# A nanobody against 5-carboxymethyl-2-hydroxymuconate isomerase

A lysine stands out from a helix of bacterial 5-carboxymethyl-2-hydroxymuconate isomerase, offering a long, greasy stem to pack against and a charged tip for polar partners. Our binder, a nanobody, is modeled over this largely helical site. All structures and effects on binding here are computed, and none has been tested experimentally.

Target sequence: MPHVEIKYSDNVEINTNDIFDLIEDIINKKDPSAGECKSRAYPCAEYKYSHILVIVSLLTKPHRDEKFTHQLSHELELAIKNHLKQSVYFSLSIEYSLAYYTTNIHLVEGDILRDITHTKKLKK

Starting nanobody: QVQLQESGGGLVQAGGSLRLSCAVSGIDSGISAMYWYRQAPGKQRELVAIITAKGLIAYADSAKGRFTISRDNTKNTVYLQMDNLKPEDTAVYYCNAFADGRDYWGQGTQVTVSS

Predicted structure:
Amino acid sequence: MPHVEIKYSDNVEINTNDIFDLIEDIINKKDPSAGECKSRAYPCAEYKYSHILVIVSLLTKPHRDEKFTHQLSHELELAIKNHLKQSVYFSLSIEYSLAYYTTNIHLVEGDILRDITHTKKLKK
Amino acid sequence: QVQLQESGGGLVQAGGSLRLSCAVSGIDSGISAMYWYRQAPGKQRELVAIITAKGLIAYADSAKGRFTISRDNTKNTVYLQMDNLKPEDTAVYYCNAFADGRDYWGQGTQVTVSS
């Protein structure tokens, strides 16, 4: 289960839901076994420089080698930059989780798992 | 079965235009991410344009400002409008669909741009 974090100076106007979908589609194109990406965005009110940092966290798997990582990184950078309408310092990191990663569904009796996307604009 | 059929390639002079089409059949949802790739002789296949399942678009630097990807969901067809063509655009163009966790490829259509 991939995780996506988008950390950006809040002077940068982005549609985070669009970027989440773009990244998920590209990851699954490169590796259909990846499935749904759990994505979150961090608009930073305190910052130095106009910037965006995108972090993609994947499990280590034999087919996720250097060639895979370079191709994924290239396609993500290209696609994300197409959706950035302001000049920014851009960073993209692909990180691999070790065997100490736990992921599962936590169910609470009498409640349901909500499979929704929620994004808010922080500025007008 | 999912099948992709490219058309619209051909010979064109530099500065000219072509519109490639990719007809998609066999996808029950009618929604898929669609990609255009190209491969010139002696080169690796390279990404040209993306249109995601939700309609988000991205272009390679070589295509920006000259090529336009679009989709007609009622016809299950994806288009690549190529304007101001250059000899460097000469390649076989492939459409690629990603649907239901699988890749599907077309046979390719030749685009040749003469100087």
């Amino acid at each position: 289960m991939p995780h996506v974090e988008i950390k950006y100076s809040d002077n940068v106007e982005i549609n985070t839901n669009d970027i989440f979908d773009l990244i998920e589609d590209i990851i699954n194109k490169k590796d259909p076994s990846a499935g749904e990406c759990k994505s979150r965005a961090y608009p930073c009110a305190e910052y130095k420089y106009s910037h965006i940092l995108v972090i993609v966290s994947l499990l280590t798997k034999p087919h996720r080698d250097e060639k895979f990582t370079h191709q994924l990184s290239h396609e993500l950078e290209l696609a994300i930059k197409n959706h950035l309408k302001q000049s920014v310092y851009f960073s993209l990191s692909i990180e691999y989780s070790l065997a100490y990663y736990t992921t599962n569904i936590h169910l609470v009796e009498g409640d349901i798992l909500r499979d929704i996307t929620h994004t808010k604009k922080l500025k007008k | 079965q999912v099948q992709l059929q490219e058309s619209g390639g051909g010979l064109v002079q530099a500065g000219g235009s072509l519109r490639l089409s990719c007809a998609v059949s066999g996808i029950d949802s009618g929604i898929s991410a669609m990609y255009w790739y190209r491969q010139a002789p002696g080169k690796q296949r390279e990404l040209v344009a993306i249109i995601t399942a939700k309609g988000l678009i991205a272009y390679a630097d070589s295509a920006k400002g000259r090529f336009t990807i679009s989709r007609d969901n009622t016809k299950n067809t994806v288009y690549l409008q190529m304007d101001n063509l250059k000899p460097e655009d000469t390649a076989v163009y492939y459409c690629n669909a990603f649907a239901d966790g699988r890749d599907y490829w077309g046979q390719g259509t030749q685009v040749t741009v003469s100087s």

Numbering is sequential along each chain and follows no antibody scheme. The lysine is target Lys29, initially surrounded by the binder's Tyr35 from CDR1 and Asn96, Phe98 and Asp103 from CDR3. CDR2 spans target Asp18, Asp21 and Asp25 on one side and Ala79, Asn82 and His83 on the other, while framework Leu47 rests on target Glu75. Each mutant is made from the best design so far, the incumbent, and compared with it.

## CDR3 and CDR2 around the target lysine

With p.Thr52Lys + p.Asp103Val, predicted affinity worsens. Binder Thr52 in CDR2 packs against target Asp25, and binder Asp103 forms a salt bridge with target Lys29. A lysine near Asp25 sounds attractive, but valine cannot keep the existing bridge. The mutant has no reliable pose, so neither substitution can be singled out.

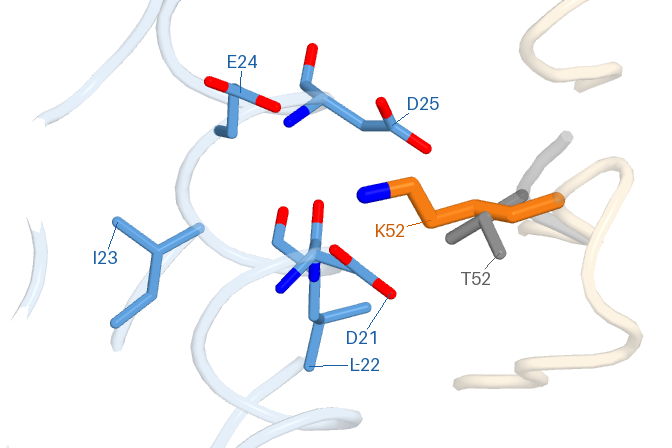
p.Thr52Lys is laid onto the earlier pose near target Asp21, Leu22 and Asp25, with the old side chain gray, the new one orange and target residues blue. These views use one predicted model apiece and draw its polar contacts as dashes; the text follows the consensus of the predictions, so the two can differ.

The p.Arg102Lys mutant is predicted to bind about as well as the incumbent, which stays. This CDR3 arginine has no stable contact, and lysine only grazes target Pro32. Exchanging positive side chains at the periphery apparently matters little.

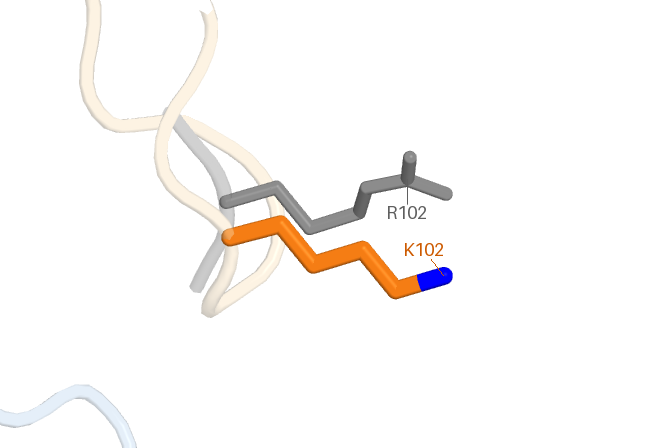
p.Arg102Lys is shown with no target residue close enough to draw.

The pair p.Phe98Met + p.Asp103Phe is expected to hinder binding. Binder Phe98 lays its ring against target Asn28, Lys29 and Pro32. Methionine is greasy too, but flexible rather than flat, and phenylalanine at 103 removes a polar partner of the lysine. Either could explain why the model finds no convincing pose.

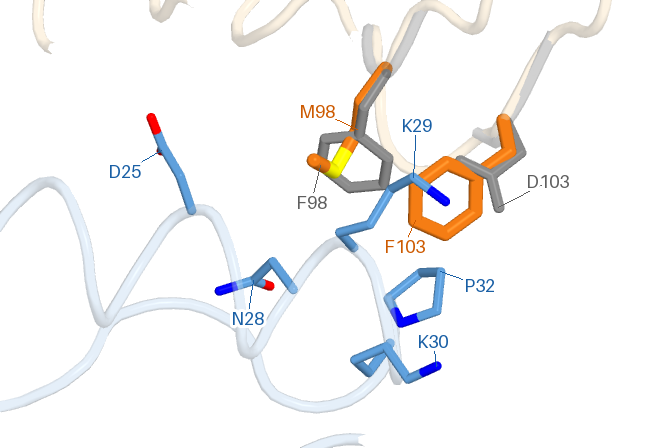
p.Phe98Met + p.Asp103Phe is laid onto the earlier pose beside target Asn28, Lys29 and Pro32.

Under p.Ile50Leu + p.Phe98His + p.Gly101Tyr + p.Asp103Glu, computed affinity falls. In the incumbent, CDR2 Ile50 brushes target Ile26 and Ala79, and CDR3 Gly101 brushes target Pro32. The mutant reshapes the first, enlarges the second, makes the ring at 98 more polar and lengthens the acid at 103. Its placement is too uncertain to separate these effects.

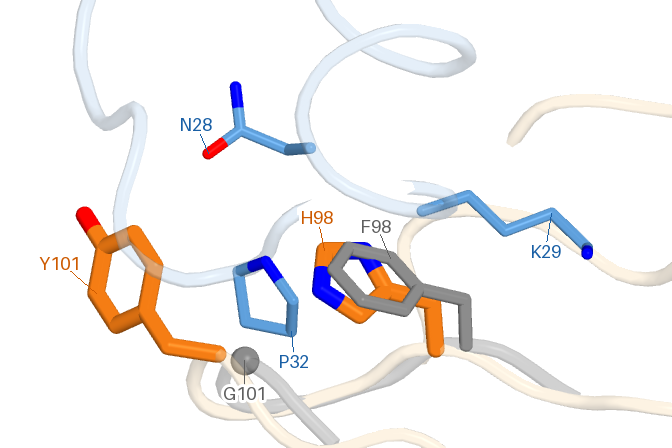
p.Phe98His + p.Gly101Tyr is shown with target Asn28, Lys29 and Pro32.

The p.Ala53Gly + p.Tyr59Phe + p.Asn96Tyr + p.Gly101Asn mutant is modeled as a weaker binder. Binder Ala53 and Tyr59 make backbone hydrogen bonds to target Asp25 and Asn82, which could in principle survive substitution. Binder Asn96 hydrogen-bonds to target Lys29, and a bulky tyrosine there is one suspect, but no dependable pose is available to check.

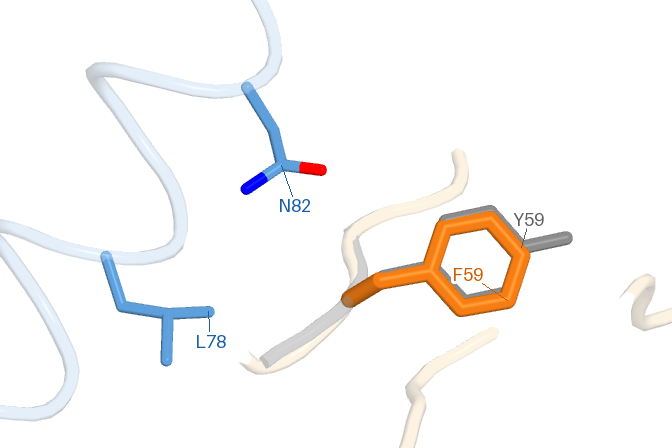
p.Tyr59Phe is laid onto the earlier pose near target Leu78 and Asn82.

Together, p.Ser29Ala + p.Gly30Ser + p.Gly55Asp + p.Asp103Asn greatly help predicted binding, and this mutant becomes the incumbent. Binder positions 29 and 30 in CDR1 and 55 in CDR2 have no lasting contact before or after. At 103, the salt bridge gives way to hydrogen bonding with both the backbone and the side chain of target Lys29, and framework Tyr37 now packs on that lysine. An amide can donate as well as accept, which may suit this spot, although the other substitutions could contribute by shaping the loops.

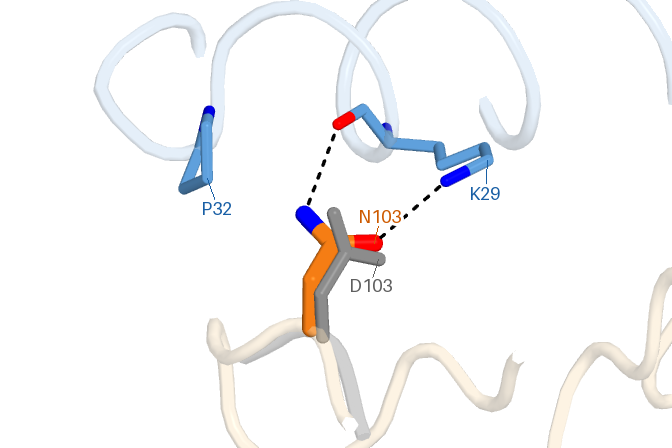
p.Asp103Asn is shown with target Lys29 and Pro32.

## The contacts flanking the lysine

With p.Tyr35Asp + p.Ile50Val, predicted affinity drops sharply. Binder Tyr35 packs on target Lys29, and Ile50 by now packs on target Ile26. Both replacements are smaller, and the mutant cannot be placed with confidence. An acid near the lysine presumably fails to make up for the lost packing.

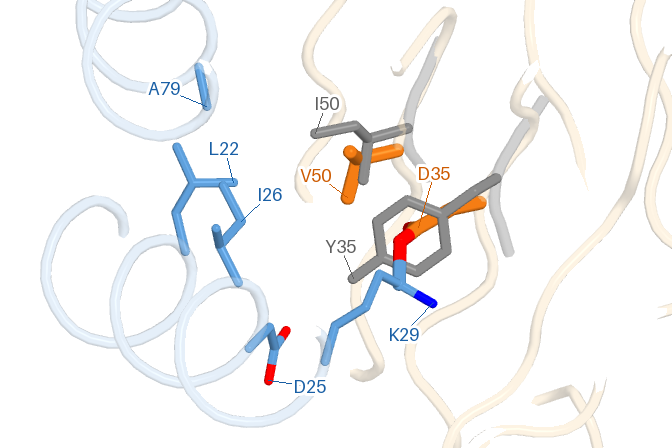
p.Tyr35Asp + p.Ile50Val is shown with target Leu22, Asp25, Ile26, Lys29 and Ala79.

The p.Phe98Gln mutant is computed to be a much weaker binder. This time position 98 changes alone, and that is enough to lose a trustworthy pose. Target Asn28, Lys29 and Pro32 seem to favor a flat nonpolar ring over a flexible amide.

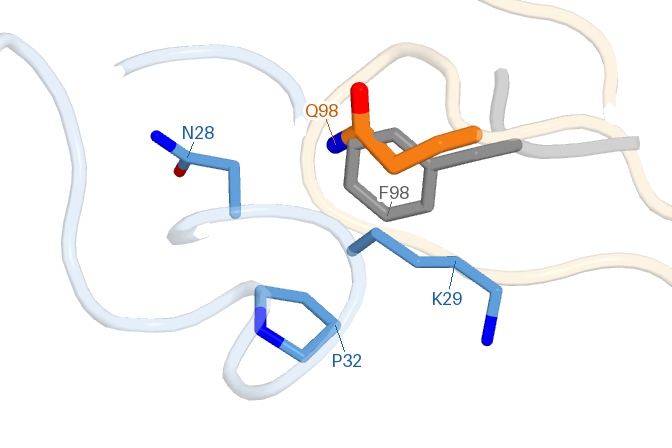
p.Phe98Gln is shown with target Asn28, Lys29 and Pro32.

The combination p.Ile57Thr + p.Asn103Asp strongly hinders modeled binding. Binder Ile57 in CDR2 makes a backbone hydrogen bond to target His83, while Asn103 holds target Lys29. Restoring aspartate removes the amide donor, which fits the idea that asparagine suits this position. However, threonine arrives with it and the pose is unresolved, so the blame remains open.

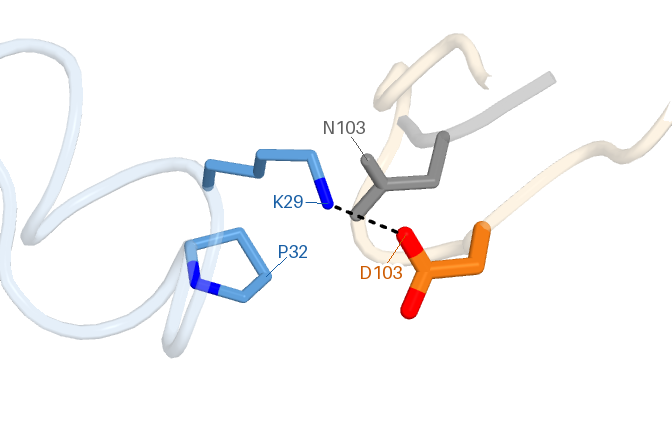
p.Asn103Asp is shown with target Lys29 and Pro32.

## CDR1 and the CDR2 edge

With p.Asp28Leu + p.Tyr35Trp, predicted affinity improves, and both substitutions are carried forward. Binder position 28 stays clear of the target. Trp35 keeps the packing on target Lys29, extends it to Ile26 and hydrogen-bonds to Glu75. The larger ring plausibly fills more of the space between the helices, outweighing the loss of binder Tyr37's packing on Lys29 and of Asn103's bond to that side chain.

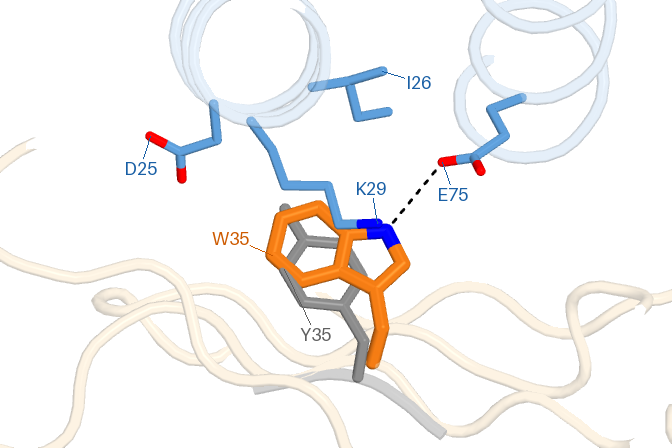
p.Tyr35Trp is shown with target Asp25, Ile26, Lys29 and Glu75.

The p.Leu56His mutant is predicted to be far weaker than the incumbent. Binder Leu56 in CDR2 nestles among target Asp18, Leu22 and His83, whereas the histidine version finds no secure pose. Despite the polar neighbors, this niche probably calls for an aliphatic side chain against Leu22.

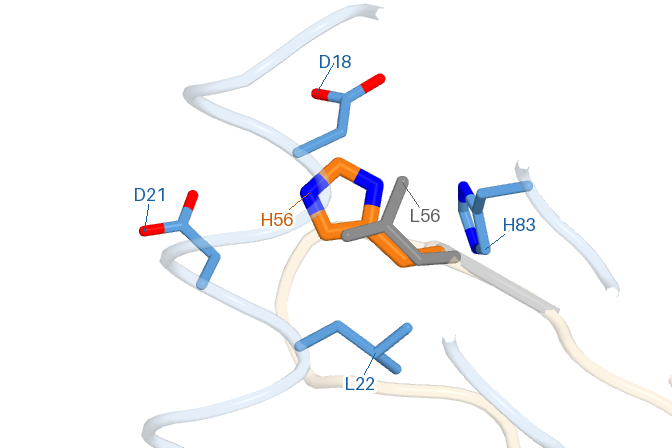
p.Leu56His is shown with target Asp18, Asp21, Leu22 and His83.

For this binder, p.Ser32Ala helps computed binding and joins the incumbent. Neither side chain at this CDR1 position makes a steady contact, yet binder Tyr37 now packs on target Lys29 and Ile50 on target Ile26. The effect looks indirect, perhaps a change in how the loop settles.

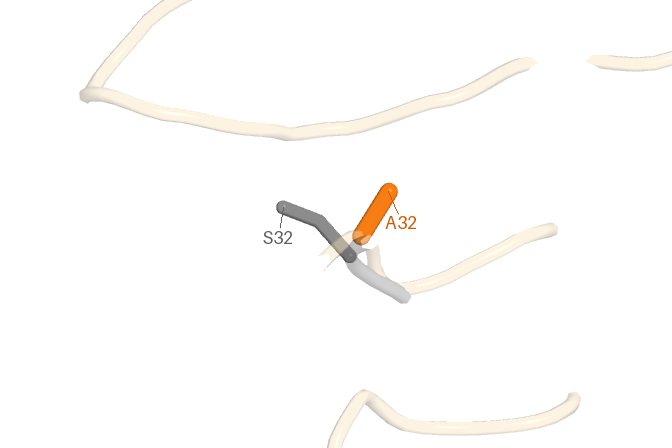
p.Ser32Ala is shown with no target residue close enough to draw.

With p.Ile31Glu + p.Arg102Lys, predicted affinity is essentially maintained, and the incumbent stays. Neither binder position engages the target before or after, which may be why even a new charge in CDR1 is tolerated.

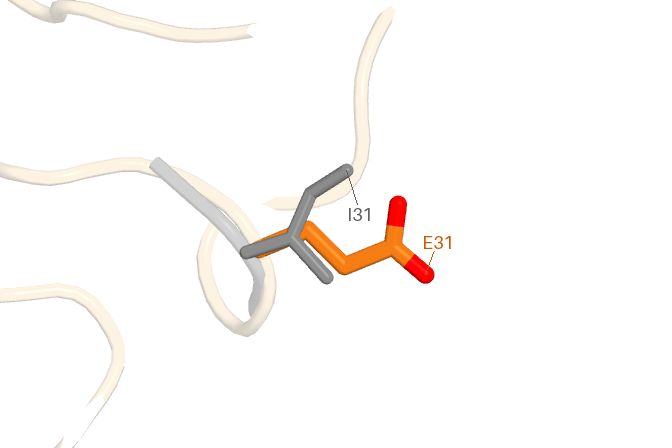
p.Ile31Glu is shown with no target residue close enough to draw.

The p.Trp35Tyr mutant is modeled as a much weaker binder. Tyrosine still packs on target Lys29 but gives up the contact with Ile26 and the hydrogen bond to Glu75. Since nothing else changes, tryptophan's extra reach appears valuable in this background.

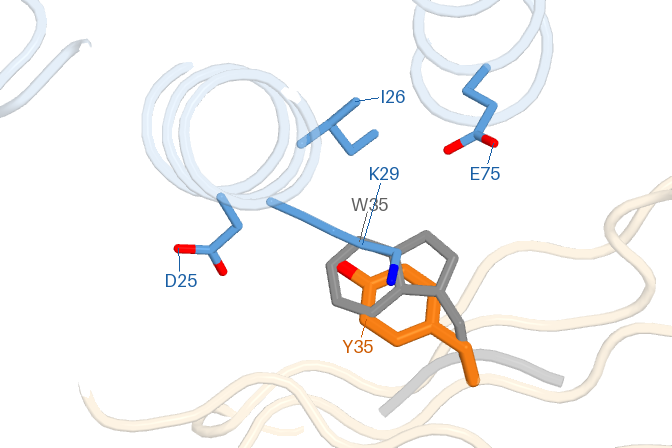
p.Trp35Tyr is shown with target Asp25, Ile26, Lys29 and Glu75.

The pair p.Ala33Leu + p.Trp35Tyr is expected to help binding, and it becomes the incumbent. Binder Ala33 has no regular contact, but Leu33 packs on target Asp25 and Lys29. Tyr35 lacks tryptophan's contact with target Ile26, yet packs on Lys29 and now hydrogen-bonds to Glu75. Binder Asn103 regains its bond to the lysine side chain, while Tyr37 loses its hydrogen bonds to Lys29 and Glu75 and its packing on Glu75.

This mutant differs from the previous one only by Leu33, so the leucine is what turns a predicted loss into a gain. It likely supplies packing that the smaller ring cannot provide alone.

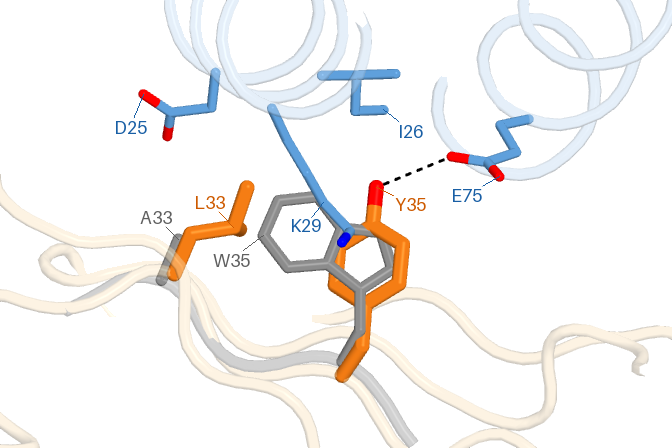
p.Ala33Leu + p.Trp35Tyr is shown with target Asp25, Ile26, Lys29 and Glu75.

## The CDR2 strand and the CDR3 rim

With p.Ile57Pro, computed affinity worsens. The backbone hydrogen bond from binder position 57 to target His83 persists, so the contacts do not explain the decline. Proline may strain the strand.

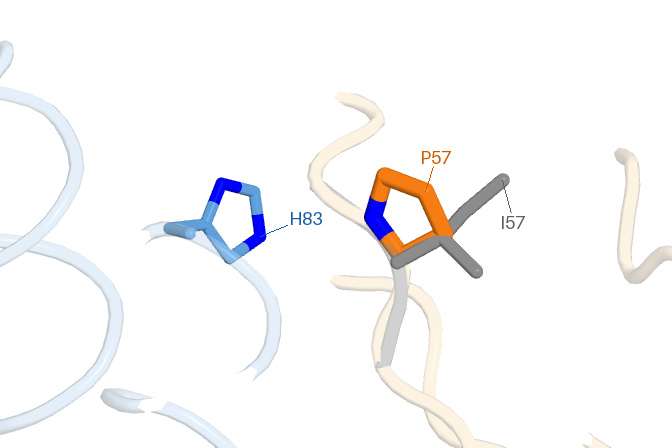
p.Ile57Pro is shown with target His83.

The p.Tyr35Asn + p.Ala58Phe mutant is predicted to bind far more weakly. Asparagine removes the binder ring that packs on target Lys29 and reaches Glu75. Phenylalanine adds bulk where CDR2 Ala58 sits against target Ala79 and Asn82. A cavity, a clash or both could account for the lack of a credible pose.

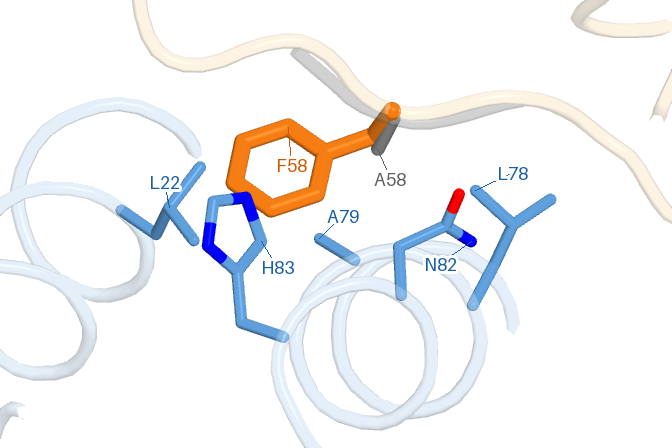
p.Ala58Phe is laid onto the earlier pose among target Leu22, Leu78, Ala79, Asn82 and His83.

Together, p.Leu56Glu + p.Phe98Tyr severely hinder modeled binding. Glutamate puts a negative charge where the binder's leucine meets target Asp18, Leu22 and His83, and tyrosine adds a hydroxyl to the ring covering target Asn28, Lys29 and Pro32. Repulsion from Asp18 is a reasonable guess, but the pose is undetermined and the substitutions cannot be separated.

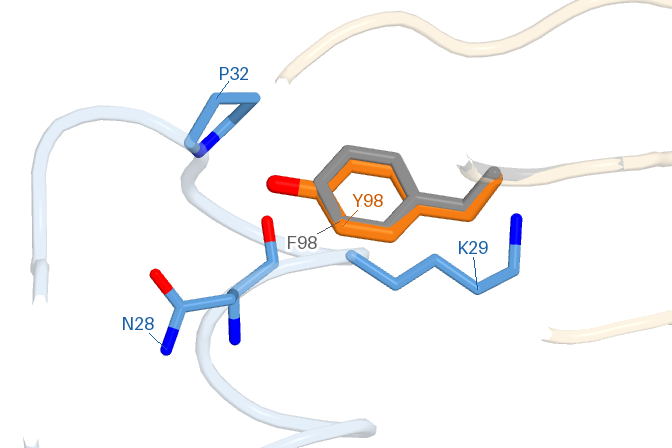
p.Phe98Tyr is laid onto the earlier pose beside target Asn28, Lys29 and Pro32.

With p.Asn103Tyr, predicted affinity falls steeply. The binder's tyrosine keeps a hydrogen bond to the backbone of target Lys29 and packs on Lys29 and Pro32, but the bond to the lysine side chain disappears. The added packing seems a poor exchange for a compact polar partner.

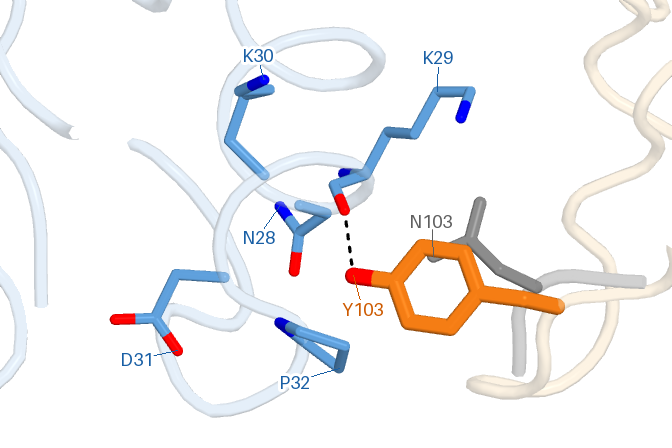
p.Asn103Tyr is shown with target Asn28, Lys29, Lys30, Asp31 and Pro32.

## What this surface favors

The best design overall carries p.Asp28Leu + p.Ser29Ala + p.Gly30Ser + p.Ser32Ala + p.Ala33Leu + p.Gly55Asp + p.Asp103Asn, with position 35 back at tyrosine. It is predicted to bind far better than the starting nanobody, through a confidently modeled interface.

Final nanobody: QVQLQESGGGLVQAGGSLRLSCAVSGILASIALMYWYRQAPGKQRELVAIITAKDLIAYADSAKGRFTISRDNTKNTVYLQMDNLKPEDTAVYYCNAFADGRNYWGQGTQVTVSS

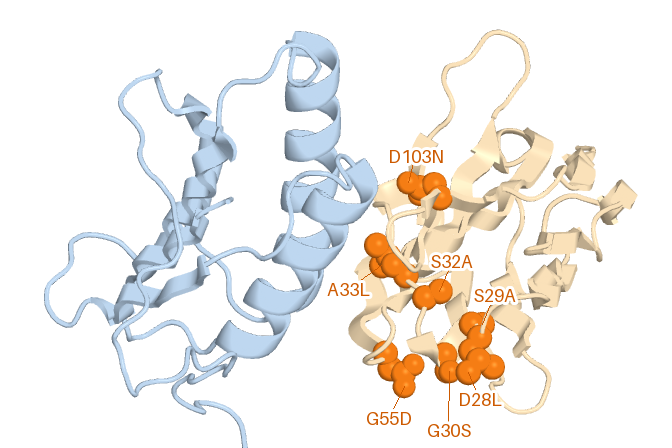
The whole final complex is shown with the target pale blue, the binder pale orange and the side chains that differ from the start as orange spheres.

Above all, the predictions favor enclosing target Lys29. Binder Leu33, Tyr35, Tyr37 and Phe98 pack around it, while the small amides of Asn96 and Asn103 supply hydrogen bonds, with Asn103 also holding its backbone. Position 35 does best as an aromatic that bonds to target Glu75: tryptophan when binder 33 is alanine or, better still, tyrosine with leucine at 33. Alanine is preferred to serine at binder 32, apparently for indirect reasons.

Across the rest of the site, the models favor keeping binder Leu56 against target Leu22, along with the backbone bonds from Ile57 and Tyr59 to target His83 and Asn82. Binder Ala58 fits against target Ala79. Binder Lys54, salt-bridged to target Asp21, and Leu47, on target Glu75 and Leu78, complete the interface, though neither is varied here.

The clearest things to avoid are histidine at binder 56, proline at 57, glutamine at 98 and tyrosine at 103. Small polar residues at 35, an acid at 56 and bulk at 58 also look unfavorable, though they appear only in combinations. The substitutions tried at binder 31 and 102 make little predicted difference.